Mutants of a minibinder against a bacterial nucleotidyl transferase domain

The target is a bacterial protein containing a polymerase nucleotidyl transferase domain, and the sequence used may be just one domain of it. Its site combines hydrophobic patches on helices and loops with exposed strand backbone and a cluster of aspartates.

Target sequence: MKPSFALASNREAIRRVVASHRACNPRVFGSVVHGDDTEDSDLDILIDPTPETTLFDIGAIRHELLQLLGVPVDVVTPRALPDNFRSKVLAEALPI

The starting design is a helical minibinder of 84 residues: MSRRARRARREFKRLIRAFQAAFVQFKAHQDTPAAAKYARRALRARRKLHRLFGPIEPRLVARAIERIRRNPYARQAYEDWARQ

Backbone model:
């Protein structure tokens, strides 16, 4: 299954998983946004932490989305992105 | 994007996944001796992330490390790591 199809079919469920772990503003970036994802691609998700968010929450979001969607998922925050590609990711990212 | 930049991005993805997975497993096993092994994995991944990419999410990382430090099964793993 392509990540783009998994996203299109599950937007609301993804939003609920993110919110349930005290994070917000889920966005997609990478191959899905560029329209060139394949069945081997990851679903790349960017989230904003709240003051209560922990690394456990971020890991739990990734784990739960993997179980829900059955495709590989990356979950990162803007401050987790290396400087050399943070601005590019932020510019291309689209709301889920 | 250059070959060097693509390699760095792949290494970043591998390390962040390893760190996240190890920390989730640490939390899941926090009441057992297995907590020690997952704490060691998380701390090694964190050190390499910091060395290669600089400080990443320092507040979140500090809170995660504090949870490891306070865990009785992982205390030795933390102390060994902190001496390096």
């Amino acid at each position: 299954m392509k990540p783009s199809f998994a996203l299109a079919s599950n937007r609301e469920a993804i939003r609920r998983v993110v919110a349930s772990h005290r994070a917000c503003n889920p966005r997609v970036f990478g191959s899905v946004v560029h329209g060139d994802d394949t069945e081997d691609s990851d679903l790349d998700i960017l989230i904003d932490p709240t003051p209560e968010t922990t690394l456990f929450d971020i890991g739990a979001i990734r784990h739960e989305l993997l179980q829900l969607l059955g495709v590989p998922v990356d979950v990162v925050t803007p401050r987790a992105l290396p400087d050399n590609f943070r601005s590019k990711v932020l510019a291309e990212a689209l709301p889920i | 994007m250059s070959r060097r930049a693509r390699r760095a991005r792949r290494e970043f993805k591998r390390l962040i996944r390893a760190f996240q997975a190890a920390f989730v497993q640490f939390k899941a096993h926090q009441d057992t001796p297995a907590a020690a092994k997952y704490a060691r994995r998380a701390l090694r991944a964190r050190r390499k992330l910091h060395r290669l990419f600089g400080p990443i999410e320092p507040r979140l990382v500090a809170r995660a490390i504090e949870r490891i430090r306070r865990n009785p099964y992982a205390r030795q793993a933390y102390e060994d790591w902190a001496r390096q």

All structures are computed, and each change in binding is a prediction model's assessment of the interface, not a measurement.

The binder's first helix runs from the target's F85 and P82, past its acidic D42, D44 and D74, to its L55 and F56. The second helix, the following loop and the third helix add further contacts. Each mutant is made from and compared with the template, the best design so far, which is initially the starting design. All mutations are in the binder.

R17H replaces a first-helix arginine that forms salt bridges with target D42 and D74 and lies against the like-charged target R62. The mutation is predicted to weaken binding greatly. No reliable pose emerges, probably because histidine is too short and too rarely charged to keep the bridges.

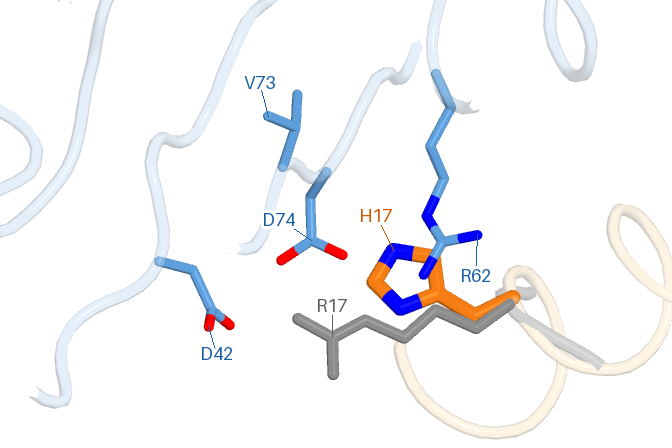
R17H is overlaid on the template's pose near target D42, R62 and D74, with the old side chain in gray, the new one in orange and target residues in blue. In every panel, a dashed line is a polar contact in that particular model; the description keeps to bonds found in a majority of the models.

L60Y puts tyrosine in the third helix, where leucine rests against target L55. Predicted binding is much weaker, and the binder's placement becomes uncertain. The larger, polar-tipped ring may not fit the space that leucine fills.

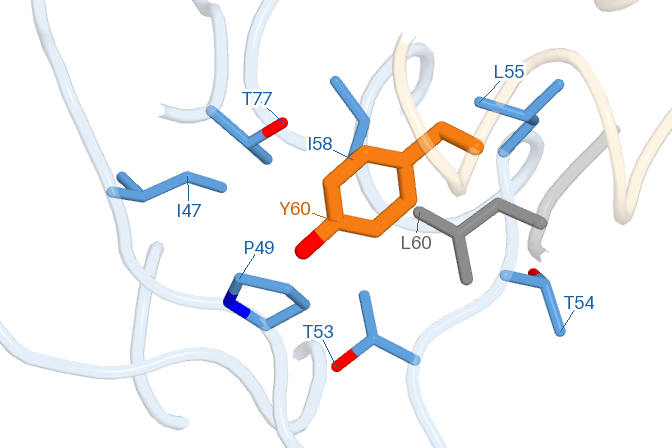
L60Y is overlaid on the template's pose among target P49, L55, I58 and T77.

R9A trims a first-helix arginine that lies on target F85. This is predicted to weaken binding sharply. The complex is no longer well defined, which suggests that a methyl group cannot replace the surface that arginine's long chain offers the ring.

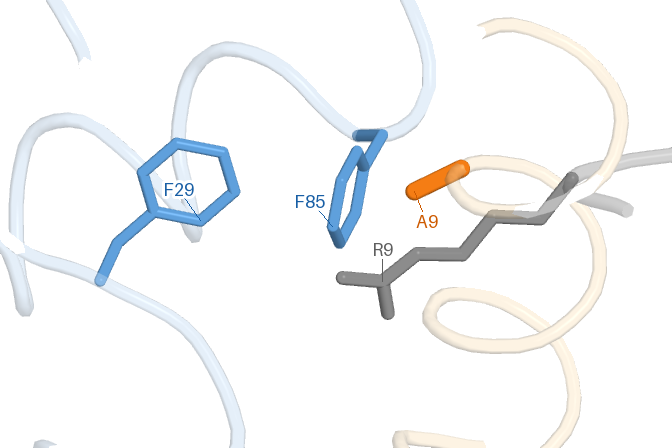
R9A is shown with target F29 and F85.

R17K keeps the positive charge that pairs with target D42 and D74 but carries it on lysine. A large loss of binding is predicted, with no dependable pose. Taken with the histidine mutant, this suggests that the site needs arginine's reach and broad hydrogen-bonding group as well as its charge.

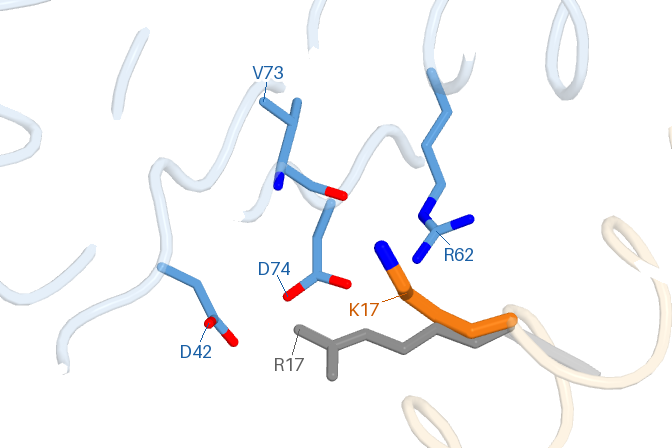
R17K is laid onto the template's pose beside target D42, R62 and D74.

R9W exchanges the arginine on target F85 for tryptophan. It is predicted to strengthen binding greatly, and this mutant becomes the template. W9 contacts target F29, L81 and F85, and binder M1 now reaches target F85 too. The broad indole probably covers a hydrophobic patch that arginine covers only partly and alanine leaves open.

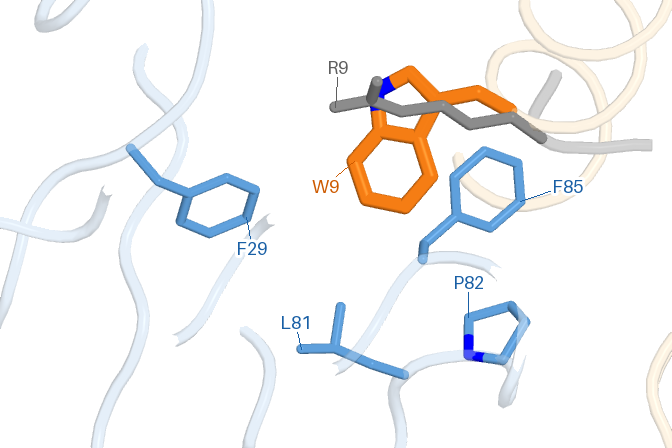
R9W is shown with target F29, L81, P82 and F85.

I56G removes the side chain that touches target A80 from the loop between the second and third helices. Modelled binding weakens severely, and the binder finds no clear position. Glycine may both give up the hydrophobic contact and loosen the loop.

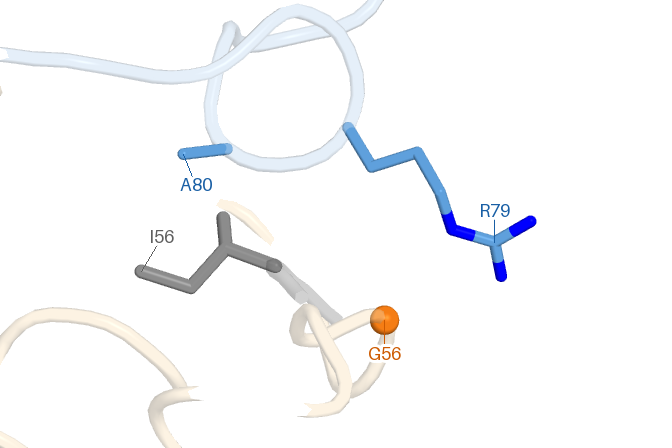
I56G is overlaid on the template's pose near target R79 and A80.

P58Y changes a proline at the start of the third helix that has no consistent contact with the target. The prediction is much weaker binding, without a trustworthy pose. Contacts do not explain this, though proline may help shape the neighbouring loop.

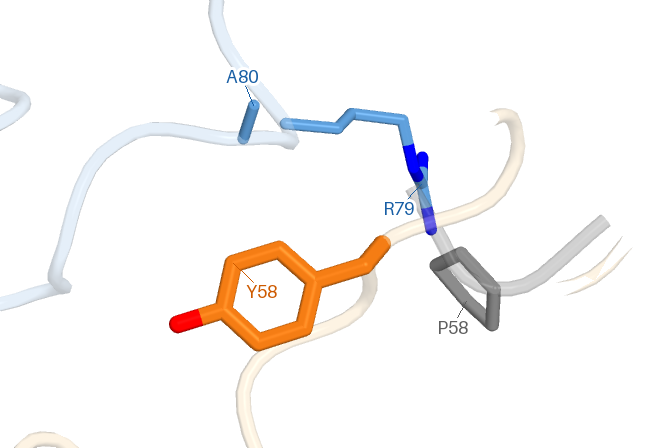
P58Y is shown near target R79 and A80.

F53W enlarges a second-helix ring that sits against target P82. Predicted binding is essentially unchanged, so the template keeps F53. Tryptophan retains that contact and also reaches target F85, which may add little because binder W9 already covers it.

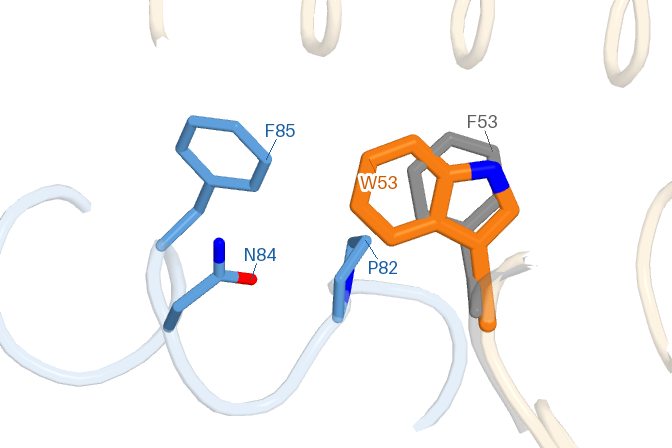
F53W is shown with target P82, N84 and F85.

F12M substitutes methionine for a first-helix phenylalanine nestled among target V76, A80 and P82. The mutation is expected to weaken binding greatly, and it leaves the pose unresolved. A slim, flexible chain probably fills this hollow less well than a rigid ring.

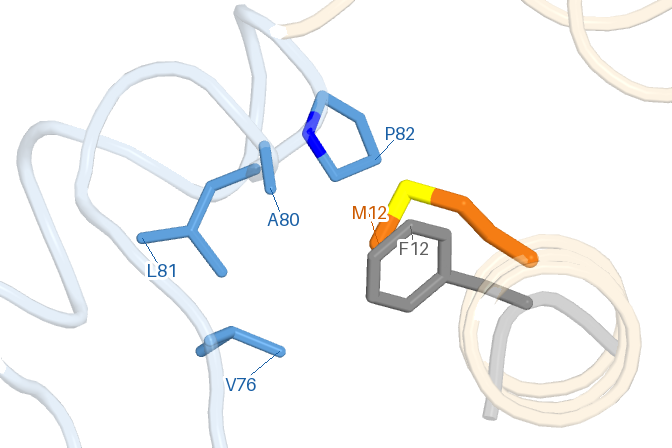
F12M is shown among target V76, A80, L81 and P82.

M1F alters the binder's N-terminal residue, which touches target F85. Binding is predicted to stay about the same, and the mutation is not kept. F1 contacts target F85 and K88, and binder A5 also meets target F85. Contacts near a chain end may be too mobile to contribute much.

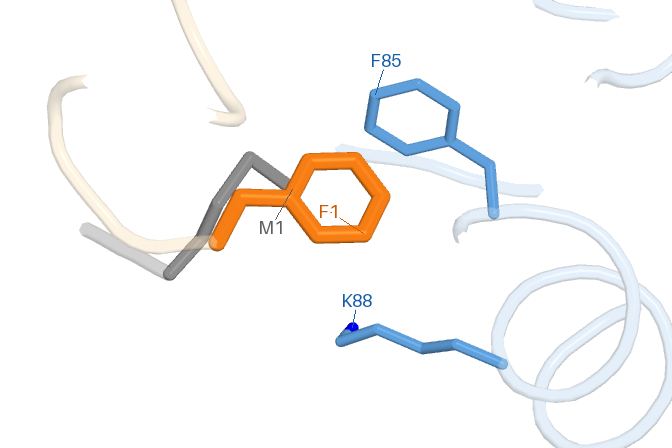
M1F is shown beside target F85 and K88.

K13R places arginine at the first-helix lysine that bridges target D42, D44 and D74. Predicted binding falls steeply. Arginine makes the same salt bridges, so the contacts offer no explanation. Lysine's compact charged tip may simply sit better among the carboxylates.

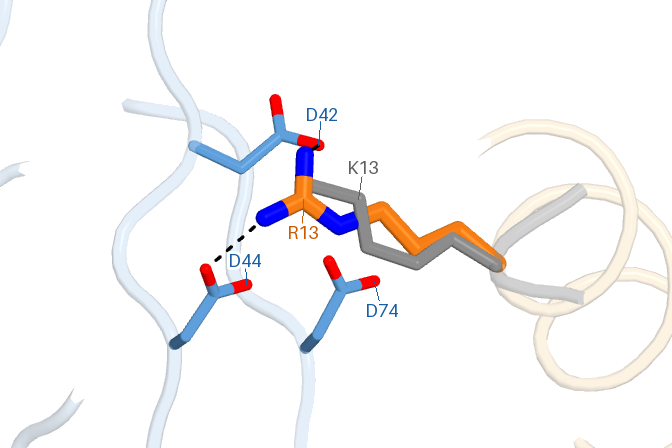
K13R is shown with target D42, D44 and D74.

K27L swaps leucine for a lysine that lies along target F56, late in the first helix. This is predicted to weaken binding substantially. Leucine still touches that ring, while the distant binder M1 loses contact with target F85. The binder may shift a little, but the local contacts do not account for the loss.

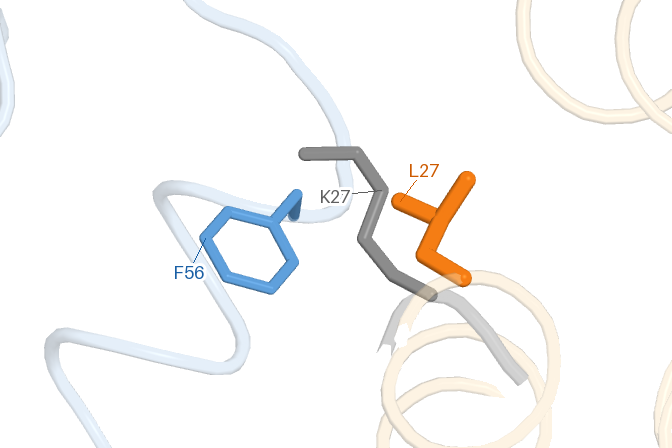
K27L is shown next to target F56.

R63E reverses the charge of a third-helix residue that only grazes target P51 and T53 in the template. The mutation is predicted to strengthen binding, and the template now carries R9W and R63E. Glutamate merely brushes target T54, so no new bond explains the gain. One possibility is that it eases repulsion within the arginine-rich binder.

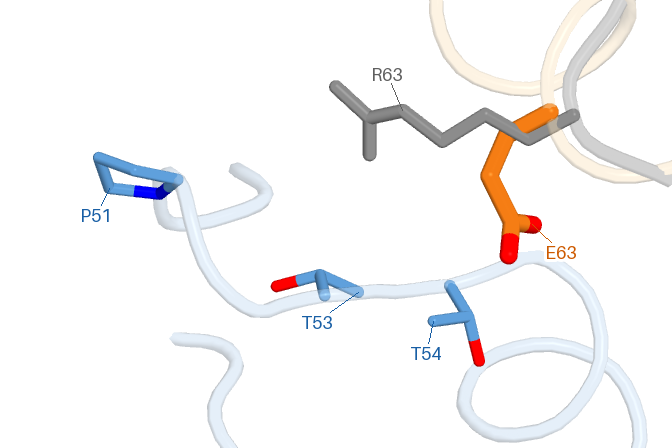
R63E is shown near target P51, T53 and T54.

E57W replaces a loop glutamate that hydrogen-bonds to target T77, lies against target R79 and A80, and pairs its backbone with that of R79. Computed binding is far weaker, and no settled arrangement is found. The bulky indole probably sacrifices the side-chain hydrogen bond and pushes the backbones apart.

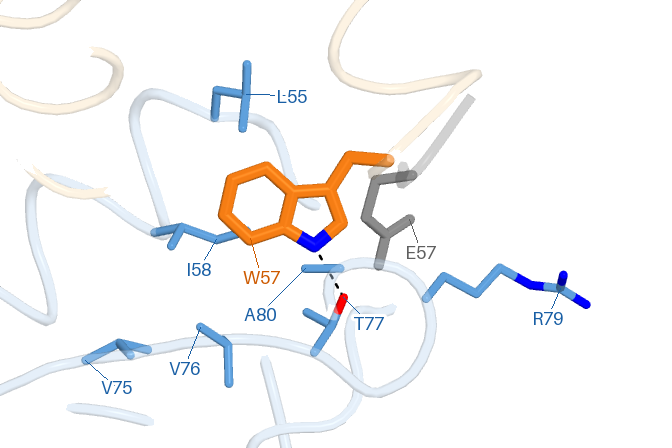
E57W is shown with target L55, T77, R79 and A80.

A8S adds a hydroxyl to a first-helix alanine at the fringe of target F85. Predicted binding holds steady, and the template retains A8. Serine's contact is just as faint, so either small residue seems to fit.

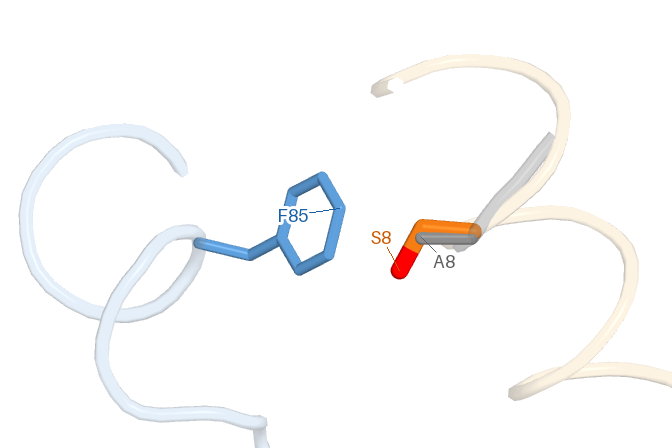
A8S is shown beside target F85.

Q20A shortens a first-helix glutamine that hydrogen-bonds to the backbone of target V75. Binding is predicted to weaken greatly, with the pose left in doubt. Alanine cannot make this bond, which likely holds the helix in register with the target strand.

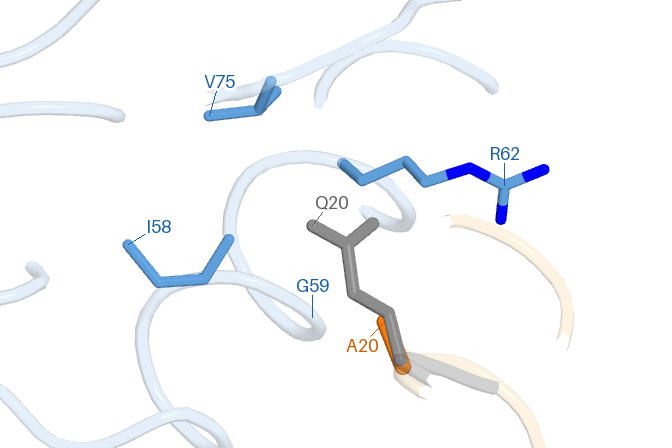
Q20A is shown with target I58, G59, R62 and V75.

F12P puts proline in place of the ring that contacts target V76, A80 and P82. The result is a large drop in predicted binding. Proline keeps only the contact with target P82, and binder L60 leaves target L55. Meanwhile the backbone of binder M1 hydrogen-bonds to target H34 and E92, and binder R6 pairs with target D36. Losing the ring and distorting the helix probably tilt the binder, and the new polar contacts do not appear to compensate.

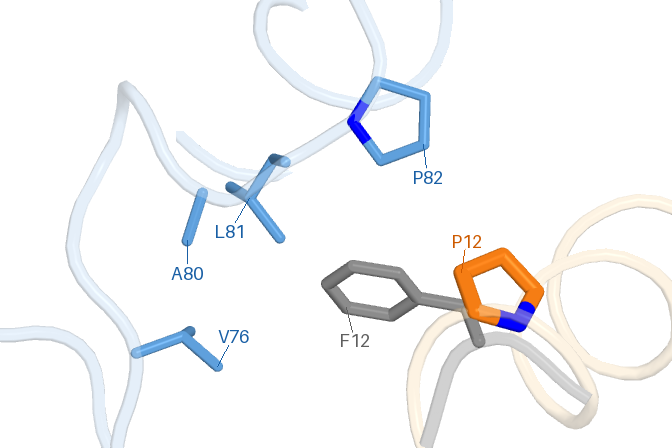
F12P is shown among target V76, A80, L81 and P82.

I56G is now made in the template that includes R63E, again removing the side chain on target A80. It is predicted to weaken binding and is not kept. This time a pose is retained, with G56 just skimming target R79 and A80 and binder F12 gaining contact with target L81. The milder penalty suggests a more tolerant template, though both backgrounds favor isoleucine.

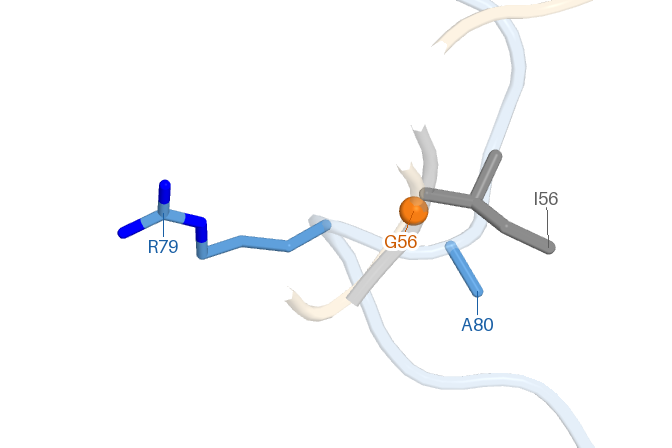
I56G is shown near target R79 and A80.

F23L puts a smaller hydrophobic residue where the first helix meets target L55 and F56. Binding is predicted to strengthen greatly, and the mutation joins the template. L23 keeps both contacts, and target F56 now touches binder F26, A64 and R67 while parting from binder V24. Leucine probably makes room for the target ring to settle between the first and third helices.

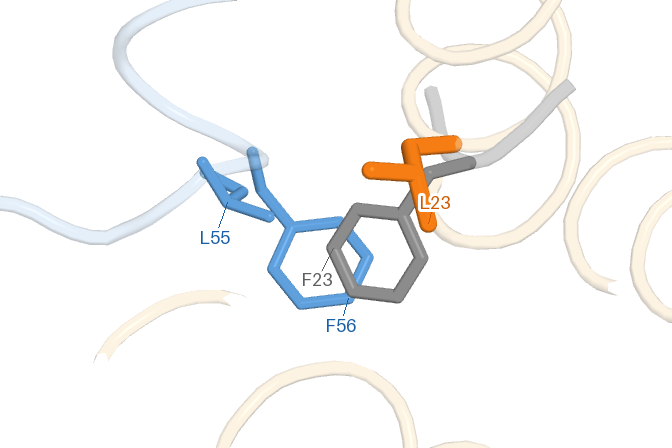
F23L is shown with target L55 and F56.

The best design of the series carries R9W, F23L and R63E, and is predicted to bind far more strongly than the starting design: MSRRARRAWREFKRLIRAFQAALVQFKAHQDTPAAAKYARRALRARRKLHRLFGPIEPRLVAEAIERIRRNPYARQAYEDWARQ

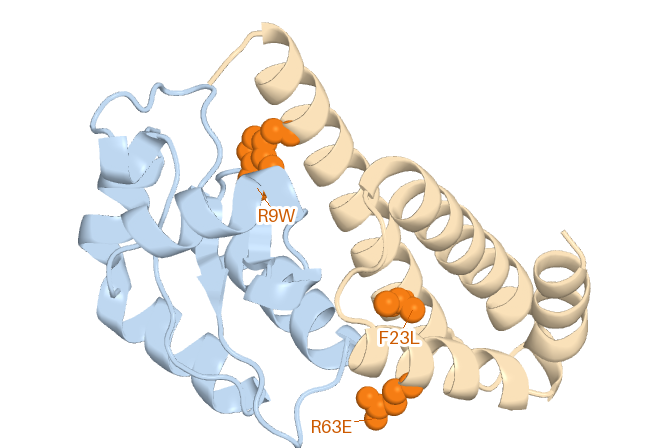
The whole final complex is shown with the target in pale blue, the binder in pale orange and the side chains that differ from the start as orange spheres.

Against this target, the predictions favor closely fitted hydrophobic residues on either side of a polar centre. On one side, they favor tryptophan at binder position 9 for target F29, L81 and F85, and phenylalanine at 12 for target V76, A80 and P82. On the other, around target L55 and F56, leucine does better than the aromatic residues tried at binder positions 23 and 60, and lysine does better than leucine at 27. In the centre, the target's aspartates are best met by binder K13 and R17, and its strand backbone by binder Q20. The binder's I56, E57 and P58 are best kept, and glutamate is preferred to arginine at 63.

The changes to avoid, by these predictions, are swapping lysine and arginine at the acidic cluster, cutting back the side chains at binder positions 9, 12, 20 or 56, and putting large rings at 57, 58 or 60. Binder positions 1, 8 and 53 tolerate the substitutions tried, but with W9 in place, extra contact around target F85 brings no predicted gain.